Interviewer: The target is a peptidase M20 dimerisation domain-containing protein from Actinomycetes.

Target sequence: MTLSEPELRAAITRELPGVRADLERLVRIPGIAFDGFDHSHVERSAEAVAELLRGCGLDTRVVRAGGGLPAVIGSKPAPPGAPTVLLYAHHDVQPVGDLTLWESDPFEAVERDGRLYGRGAADDKAGVMAHVAALRAYGTSCRWVS

Starting minibinder sequence: QNVKLYILIVAYYDDDDDKIFTFEVDGKTYKLKSGSAQLLEVTDEDGNDYYVIAYTDYNGELQVLKFKD

Structure prediction before any mutation:
């Protein structure tokens, strides 16, 4: 059953505080995938994303193409003949550069003037959380049971 | 809404150039734009259905995952 646009908009609005909190938690993980950085944080980032997806009721696994950095695949079955959808984002972030140029800790999200600041808050942990918000709003068993 | 859902969240290193990657599934050639992903539903010669997810990894290399759900 498809939600109407007003119903979907209301469901997303109800989810926004939890989505914001989870985004802030993701931003605290300095998952910089560039060579020379501590990739244990990329592993932590993948684990956090996997936990978010499992919390949405998805079958979730971490995969490493070519022995590389972790990607997270989540899936949800459907009856035969149902259409198939792929949602895509990335969980790694760019290096922060010169720390003296940041007004605040780049890995601690802060809101100023209606905008959220932090390394990866927009690119692309927001994309991850947009997918999570949609899953929560469509009632894919995210958190409503608990 | 009853959809078969896949979600892919990657880690990738830097793939800002507009590369086009090609890959082949069941003798058909497909193209993937750098920094994106593609999902294909494929039926093999024996009538078995499976899925292919193609994406670029953290080295900027094309990865093709084949699986049956």
């Amino acid at each position: 059953m498809t939600l109407s646009e007003p119903e979907l908009r209301a469901a997303i609005t109800r989810e926004l505080p939890g989505v914001r909190a989870d985004l802030e938690r993701l931003v605290r993980i300095p998952g910089i995938a560039f060579d020379g950085f501590d990739h244990s944080h990329v592993e932590r980032s993948a684990e956090a994303v996997a936990e978010l997806l499992r919390g949405c009721g998805l079958d979730t696994r971490v995969v490493r193409a070519g022995g590389g950095l972790p990607a997270v695949i989540g899936s949800k079955p459907a009856p035969p003949g149902a259409p198939t959808v792929l949602l895509y984002a990335h969980h790694d972030v760019q290096p922060v550069g010169d720390l003296t140029l940041w007004e605040s800790d780049p890995f601690e999200a802060v809101e100023r003037d209606g905008r959220l600041y932090g390394r990866g808050a927009a690119d692309d942990k927001a994309g991850v959380m947009a997918h999570v918000a949609a899953l929560r709003a469509y009632g894919t068993s995210c958190r409503w049971v608990s | 809404q009853n959809v078969k859902l896949y979600i892919l969240i990657v880690a990738y290193y830097d793939d800002d150039d507009d590369k086009i990657f090609t890959f082949e599934v069941d003798g058909k050639t497909y193209k993937l734009k750098s920094g994106s992903a593609q999902l294909l539903e494929v039926t093999d010669e024996d009538g078995n259905d499976y899925y292919v997810i193609a994406y670029t990894d953290y080295n900027g290399e094309l990865q093709v995952l084949k699986f049956k759900d």

Designer: Every structure and outcome here is a prediction, with no binding measurement behind it.

Interviewer: What does the binder edit Y51D do?

Designer: The design is predicted to bind more tightly than the starting sequence. Y51 rests against the target's T84 and hydrogen-bonds to it, whereas the shorter, charged aspartate has no lasting contact with the target. Two contacts from the binder's loops also disappear, so the contacts don't explain the gain. This design becomes the parent sequence.

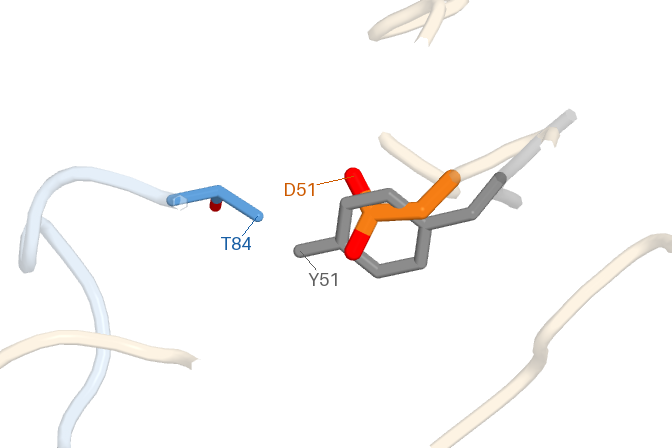
Y51D near T84, with the old side chain in gray, the new one in orange and target residues in blue. These views use one predicted model apiece and draw its polar contacts as dashes; the text goes by what most predictions agree on, which may be fewer bonds.

Interviewer: How about Q1N, V10E, Y12F and A37S together?

Designer: This design is predicted to bind more weakly than the parent sequence. V10, in the binder's first strand, lies against the target's A71, Y88 and H90. Glutamate keeps the backbone pairing and adds a hydrogen bond to Y88, but loses H90. Serine at 37 only grazes Y88, where alanine sits snugly. F12 keeps the tyrosine's contacts, and residue 1 shifts from the target's T2 to Y138. Added polarity around Y88 may be the cost, though no edit is isolated.

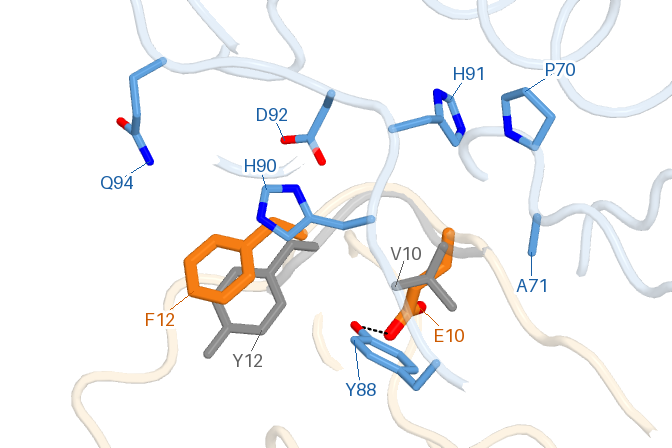
V10E and Y12F beside the target's A71, Y88, H90 and D92.

Interviewer: And V10H alone?

Designer: Weaker binding is predicted. Histidine keeps all of valine's partners and gains a hydrogen bond to the target's Y88. That bond may not repay the cost of tucking a larger, polar group into this spot.

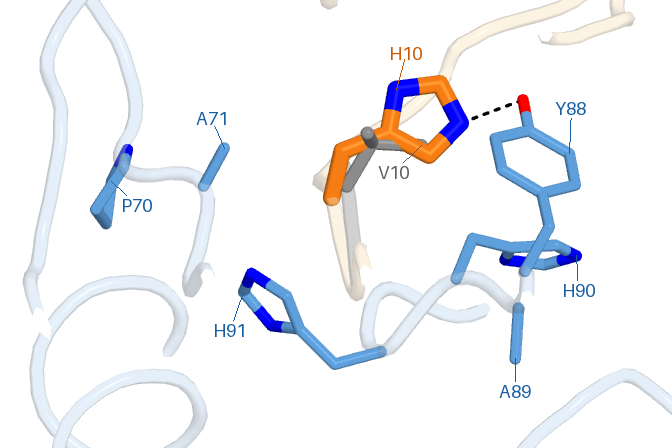
V10H among the target's A71, Y88 and H90.

Interviewer: What happens with I53Q?

Designer: It is predicted to bind far more weakly, and no reliable complex emerges. The binder's I53, in its fifth strand, only brushes the target's I73 and L86, which hardly accounts for so large a loss. Glutamine may sit badly beside those greasy side chains, or it may unsettle the binder's own fold.

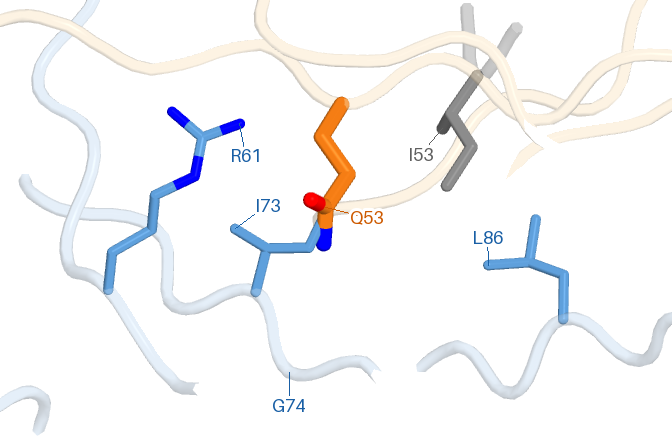
I53Q, laid onto the parent's pose, near the target's I73 and L86.

Interviewer: What about combining I7Y, A37F, Y58M and Q63D?

Designer: The prediction is much weaker binding, with no trustworthy pose to inspect. In the parent sequence, I7 nestles among the target's L53, G74, L87 and H131, and A37 meets Y88. Y58 touches A33 and L69 and hydrogen-bonds to the A33 backbone, while Q63 touches A65. A buried hydroxyl at 7 or crowding at 37 could be responsible, but the four edits can't be separated.

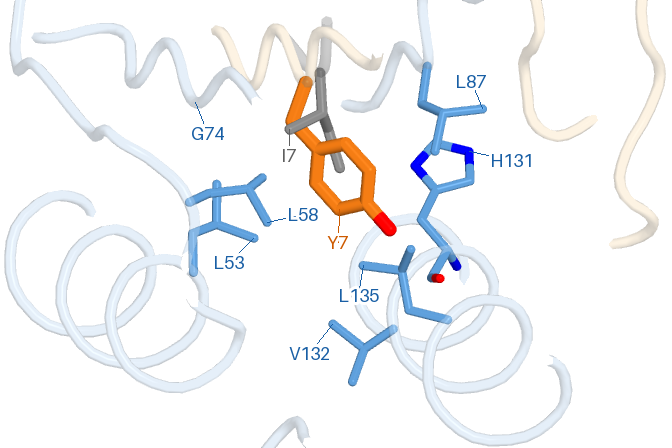
I7Y among the target's L53, L58, L87 and H131.

Interviewer: And L5E with I7M and Q63D?

Designer: These are also predicted to bind far more weakly, leaving the binder's placement uncertain. L5 normally fills a hydrophobic patch formed by the target's L58, V85, L87 and L135. Burying a charge there is a plausible cause, since glutamate would give up water for nonpolar neighbours. The edits at 7 and 63 may contribute too.

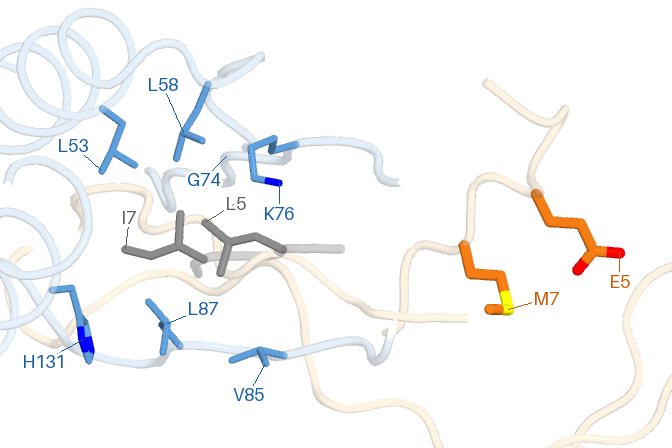
L5E and I7M, laid onto the parent's pose, near the target's L53, L58, V85 and L87.

Interviewer: How does L8D fare?

Designer: Predicted binding is far weaker, and the model settles on no dependable arrangement. L8 lies against the target's I73 and Y88 while its backbone pairs with L87 and A89. Aspartate is short, charged and poorly suited to strands, so it probably undermines both the packing and the pairing.

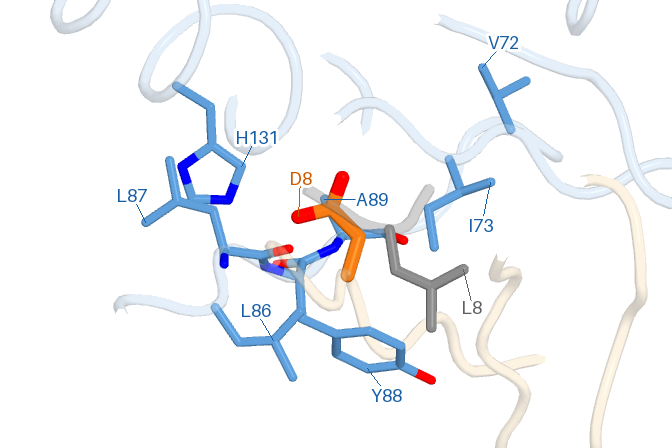
L8D, laid onto the parent's pose, beside the target's I73 and Y88.

Interviewer: What does V10S give?

Designer: A design predicted to bind more weakly. Serine keeps the backbone bonds and hydrogen-bonds to the target's Y88, but no longer reaches A71 or H90. Glutamate, histidine and serine all make that extra bond without a better outcome, which suggests that valine's nonpolar fit is worth more.

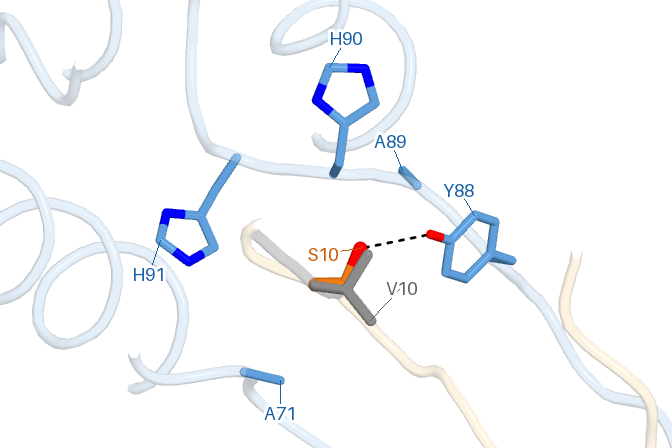
V10S near the target's A71, Y88 and H90.

Interviewer: What about Q1E, L39N and Y55F?

Designer: Together they are predicted to bind more weakly. The binder's L39 covers the target's T84 and L86, while asparagine keeps only L86. Residue 1 loosens its contact with T2, and residue 55 goes from skimming V63, A65 and A71 to resting on A71. Losing leucine's hydrophobic cover is one possible explanation.

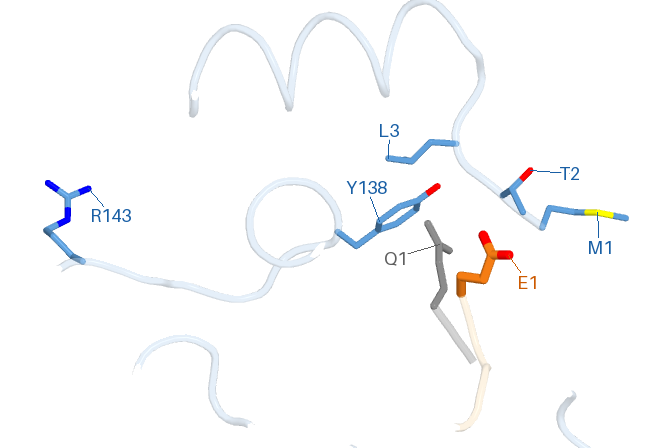
Q1E near the target's M1, T2 and L3.

Interviewer: And V3I, Y58W and N59R?

Designer: This combination is predicted to bind more tightly. I3 keeps valine's contact with the target's V85 and its backbone hydrogen bond to K76. W58 lies on G68 and L69, giving up tyrosine's contacts with A33. Residue 59 moves from the fringe of A65, G66 and G68 to just within reach of D35. Larger nonpolar surfaces and an arginine near an acid could help, but no single edit can take the credit. All three enter the parent sequence.

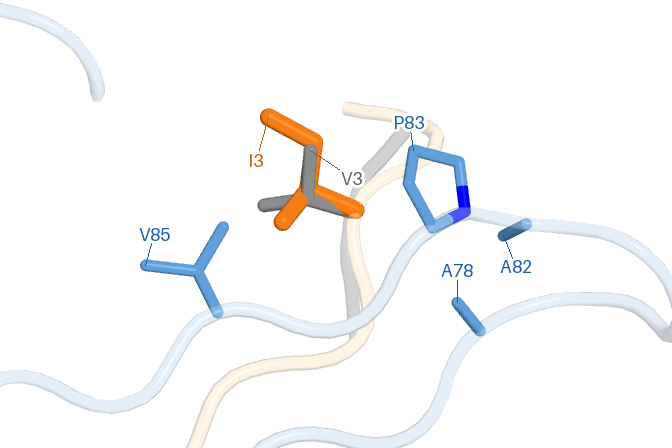
V3I beside the target's P83 and V85.

Interviewer: What does I7F do?

Designer: Predicted binding is about the same. Phenylalanine keeps the target's L53, L87 and H131 and reaches L58 and L135. It stops pressing against G74, though their backbone pairing holds. The pocket seems to have room for a nonpolar ring without rewarding it, and the parent sequence keeps I7.

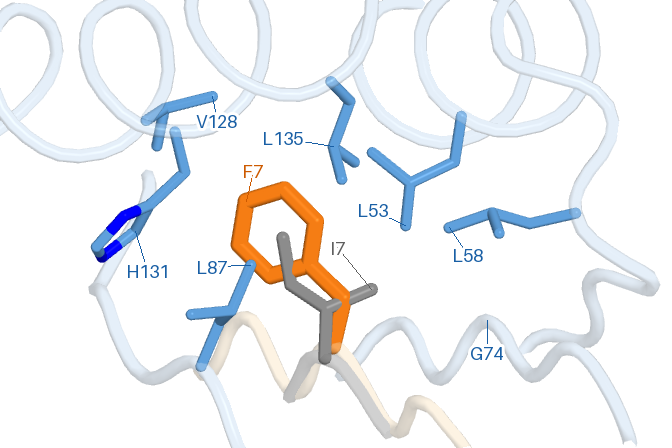
I7F among the target's L53, L58, L87, H131 and L135.

Interviewer: And the smaller I7V?

Designer: That too is predicted to bind about as tightly as the parent sequence, which stays unchanged. Valine touches the target's L53, L58 and L87 and keeps the backbone pairing with G74, but loses H131. The pocket appears to accept nonpolar side chains of quite different sizes.

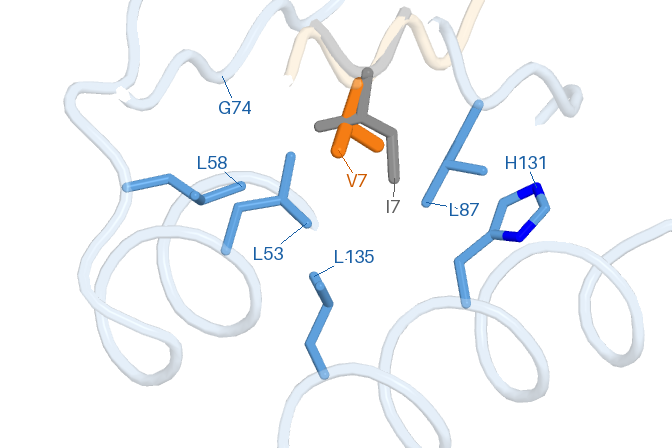
I7V near the target's L53, L58 and L87.

Interviewer: How about I3Y, Y6V and W58D?

Designer: The design is predicted to bind far more weakly. Y6 lies across the target's S75 and T84, whereas valine touches L86 instead, with the backbone pairing intact. D58 loses tryptophan's hold on G68 and L69. Y3 gains P83 but drops the hydrogen bond to K76. Removing two broad aromatic surfaces may explain the loss, though their shares are unknown.

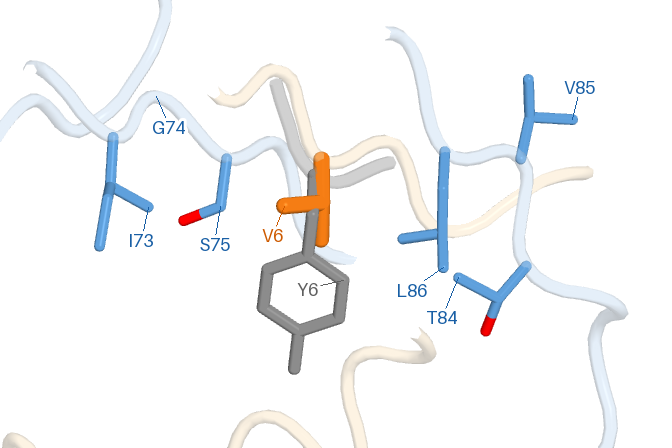
Y6V near the target's S75, T84 and L86.

Interviewer: What comes of K4R, Y13P, S36T and F67A?

Designer: Tighter binding is predicted. R4 keeps lysine's backbone pairing and its contact with the target's T84. Its guanidinium group offers several hydrogen-bond donors, and it adds bonds to T84 and the backbone of A78 and P79. P13 keeps F34, adds A33 and makes a backbone hydrogen bond to Q94. T36 loses a faint contact with Y88. A67 gives up I73, but its backbone and that of the binder's K66 now bond to the target's R61. The gain may come from better anchoring at several points, and all four edits join the parent sequence.

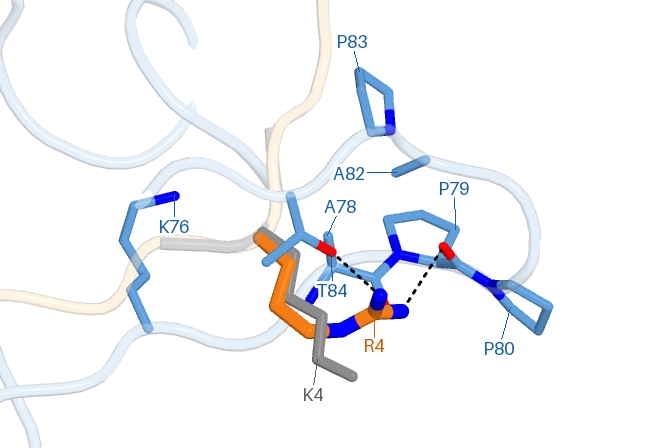
K4R beside the target's A78, P79 and T84.

Interviewer: What about Y6L by itself?

Designer: It is predicted to bind much more weakly. Leucine still touches the target's S75 and T84 and keeps the backbone pairing, so the local contacts don't explain the drop. Farther away, the binder's W58 loses A33, and its D69 loses a salt bridge to R61. Both designs that replace Y6 fare badly, suggesting that its flat ring or hydroxyl helps seat the binder.

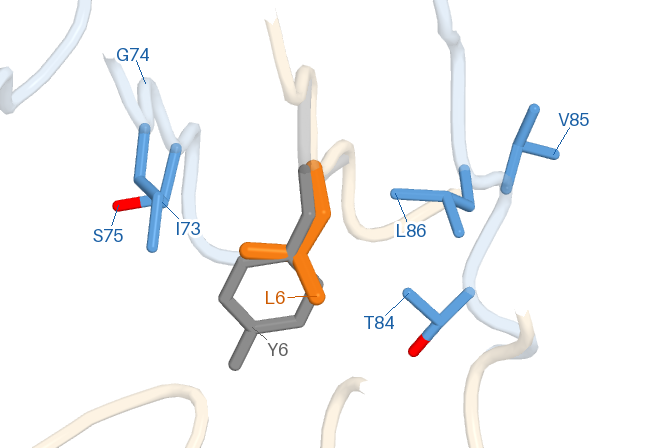
Y6L beside the target's S75 and T84.

Interviewer: And the charge reversal E41K?

Designer: Little change in binding is predicted. E41, in the binder's fourth strand, hydrogen-bonds to the target's T84, which lysine only grazes. The binder's R4 also loses its bond to T84 while gaining contact with A78. Those hydrogen bonds seem dispensable, perhaps because water can replace them. The parent sequence keeps E41.

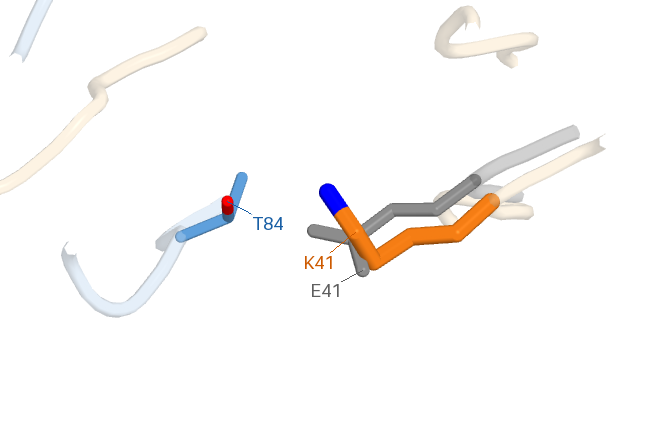
E41K near the target's T84.

Interviewer: What happens with R4I?

Designer: This one is predicted to bind more weakly. Isoleucine keeps only the backbone pairing with the target's V85, losing A78, P79, P83 and T84. The binder's neighbouring N2, I3 and L5 each lose a contact too. A long, polar side chain seems useful for holding this end of the strand against the target's loop.

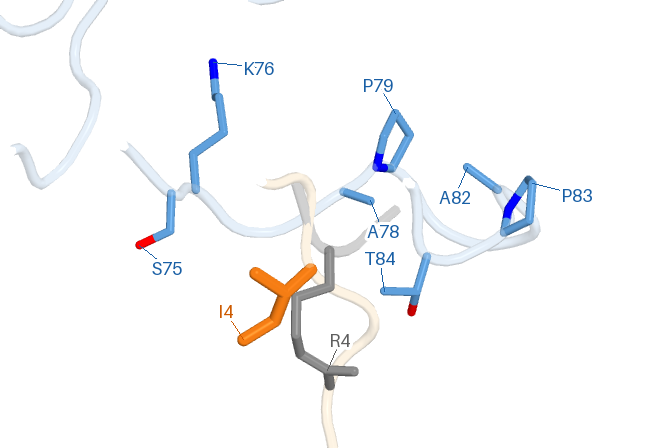
R4I near the target's A78, P79, P83 and T84.

Interviewer: And V10I, A11V, E41L and A67V?

Designer: The set is predicted to bind more weakly. I10 keeps valine's partners, and V11 adds the target's L69 and H91 to its contact with D92. L41 trades a hydrogen bond to T84 for nonpolar contact, and V67 loses the backbone bond to R61. Elsewhere, the binder's P13 slips off A33 and F34, and W58 off A33. Extra bulk may displace these loops, but which edit matters is unclear.

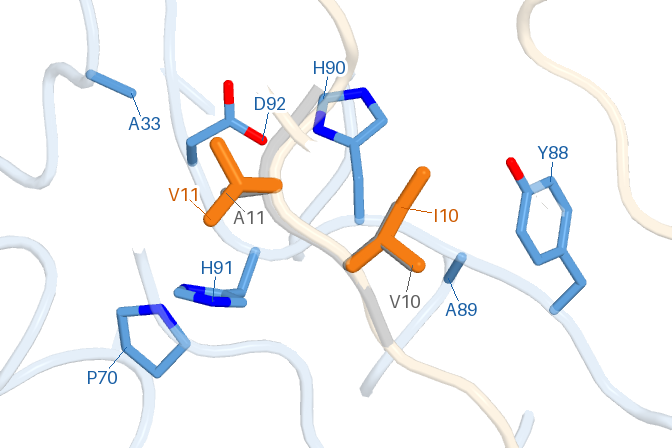
V10I and A11V near the target's Y88, H90, H91 and D92.

Interviewer: Which design is best overall?

Designer: The one carrying V3I, K4R, Y13P, S36T, Y51D, Y58W, N59R and F67A. It is predicted to bind far more tightly than the starting sequence, with a confidently modelled interface.

Final sequence: QNIRLYILIVAYPDDDDDKIFTFEVDGKTYKLKSGTAQLLEVTDEDGNDYDVIAYTDWRGELQVLKAKD

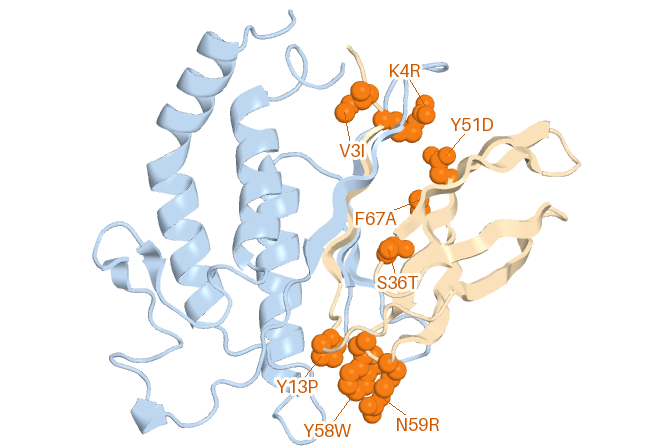
The final complex, with the target in pale blue, the binder in pale orange and the changed side chains as orange spheres.

Interviewer: So what does this target want from a binder?

Designer: The predictions favor a strand, binder residues 4 to 10, whose backbone pairs with the target on both sides: along P83 to H91, and at V72, G74 and K76. Its side chains are best kept hydrophobic at 5, 7, 8 and 9, with some freedom of size at 7. Valine is favored at 10, tyrosine at 6, and a long hydrogen-bond donor such as arginine at 4.

Around that strand, they favor nonpolar I53 and, less certainly, A37 and L39 over the target's I73, L86 and Y88. The best design also sets P13 and W58 against A33, and has modelled salt bridges from the binder's R59, K68 and D69 to the target's D35, D59 and R61, respectively, although none of these is tested alone.

The predictions argue against putting acids into the strand's hydrophobic positions, replacing Y6 with an aliphatic residue, or making position 10 polar for the sake of a hydrogen bond. Side-chain hydrogen bonds to the target's T84 appear optional.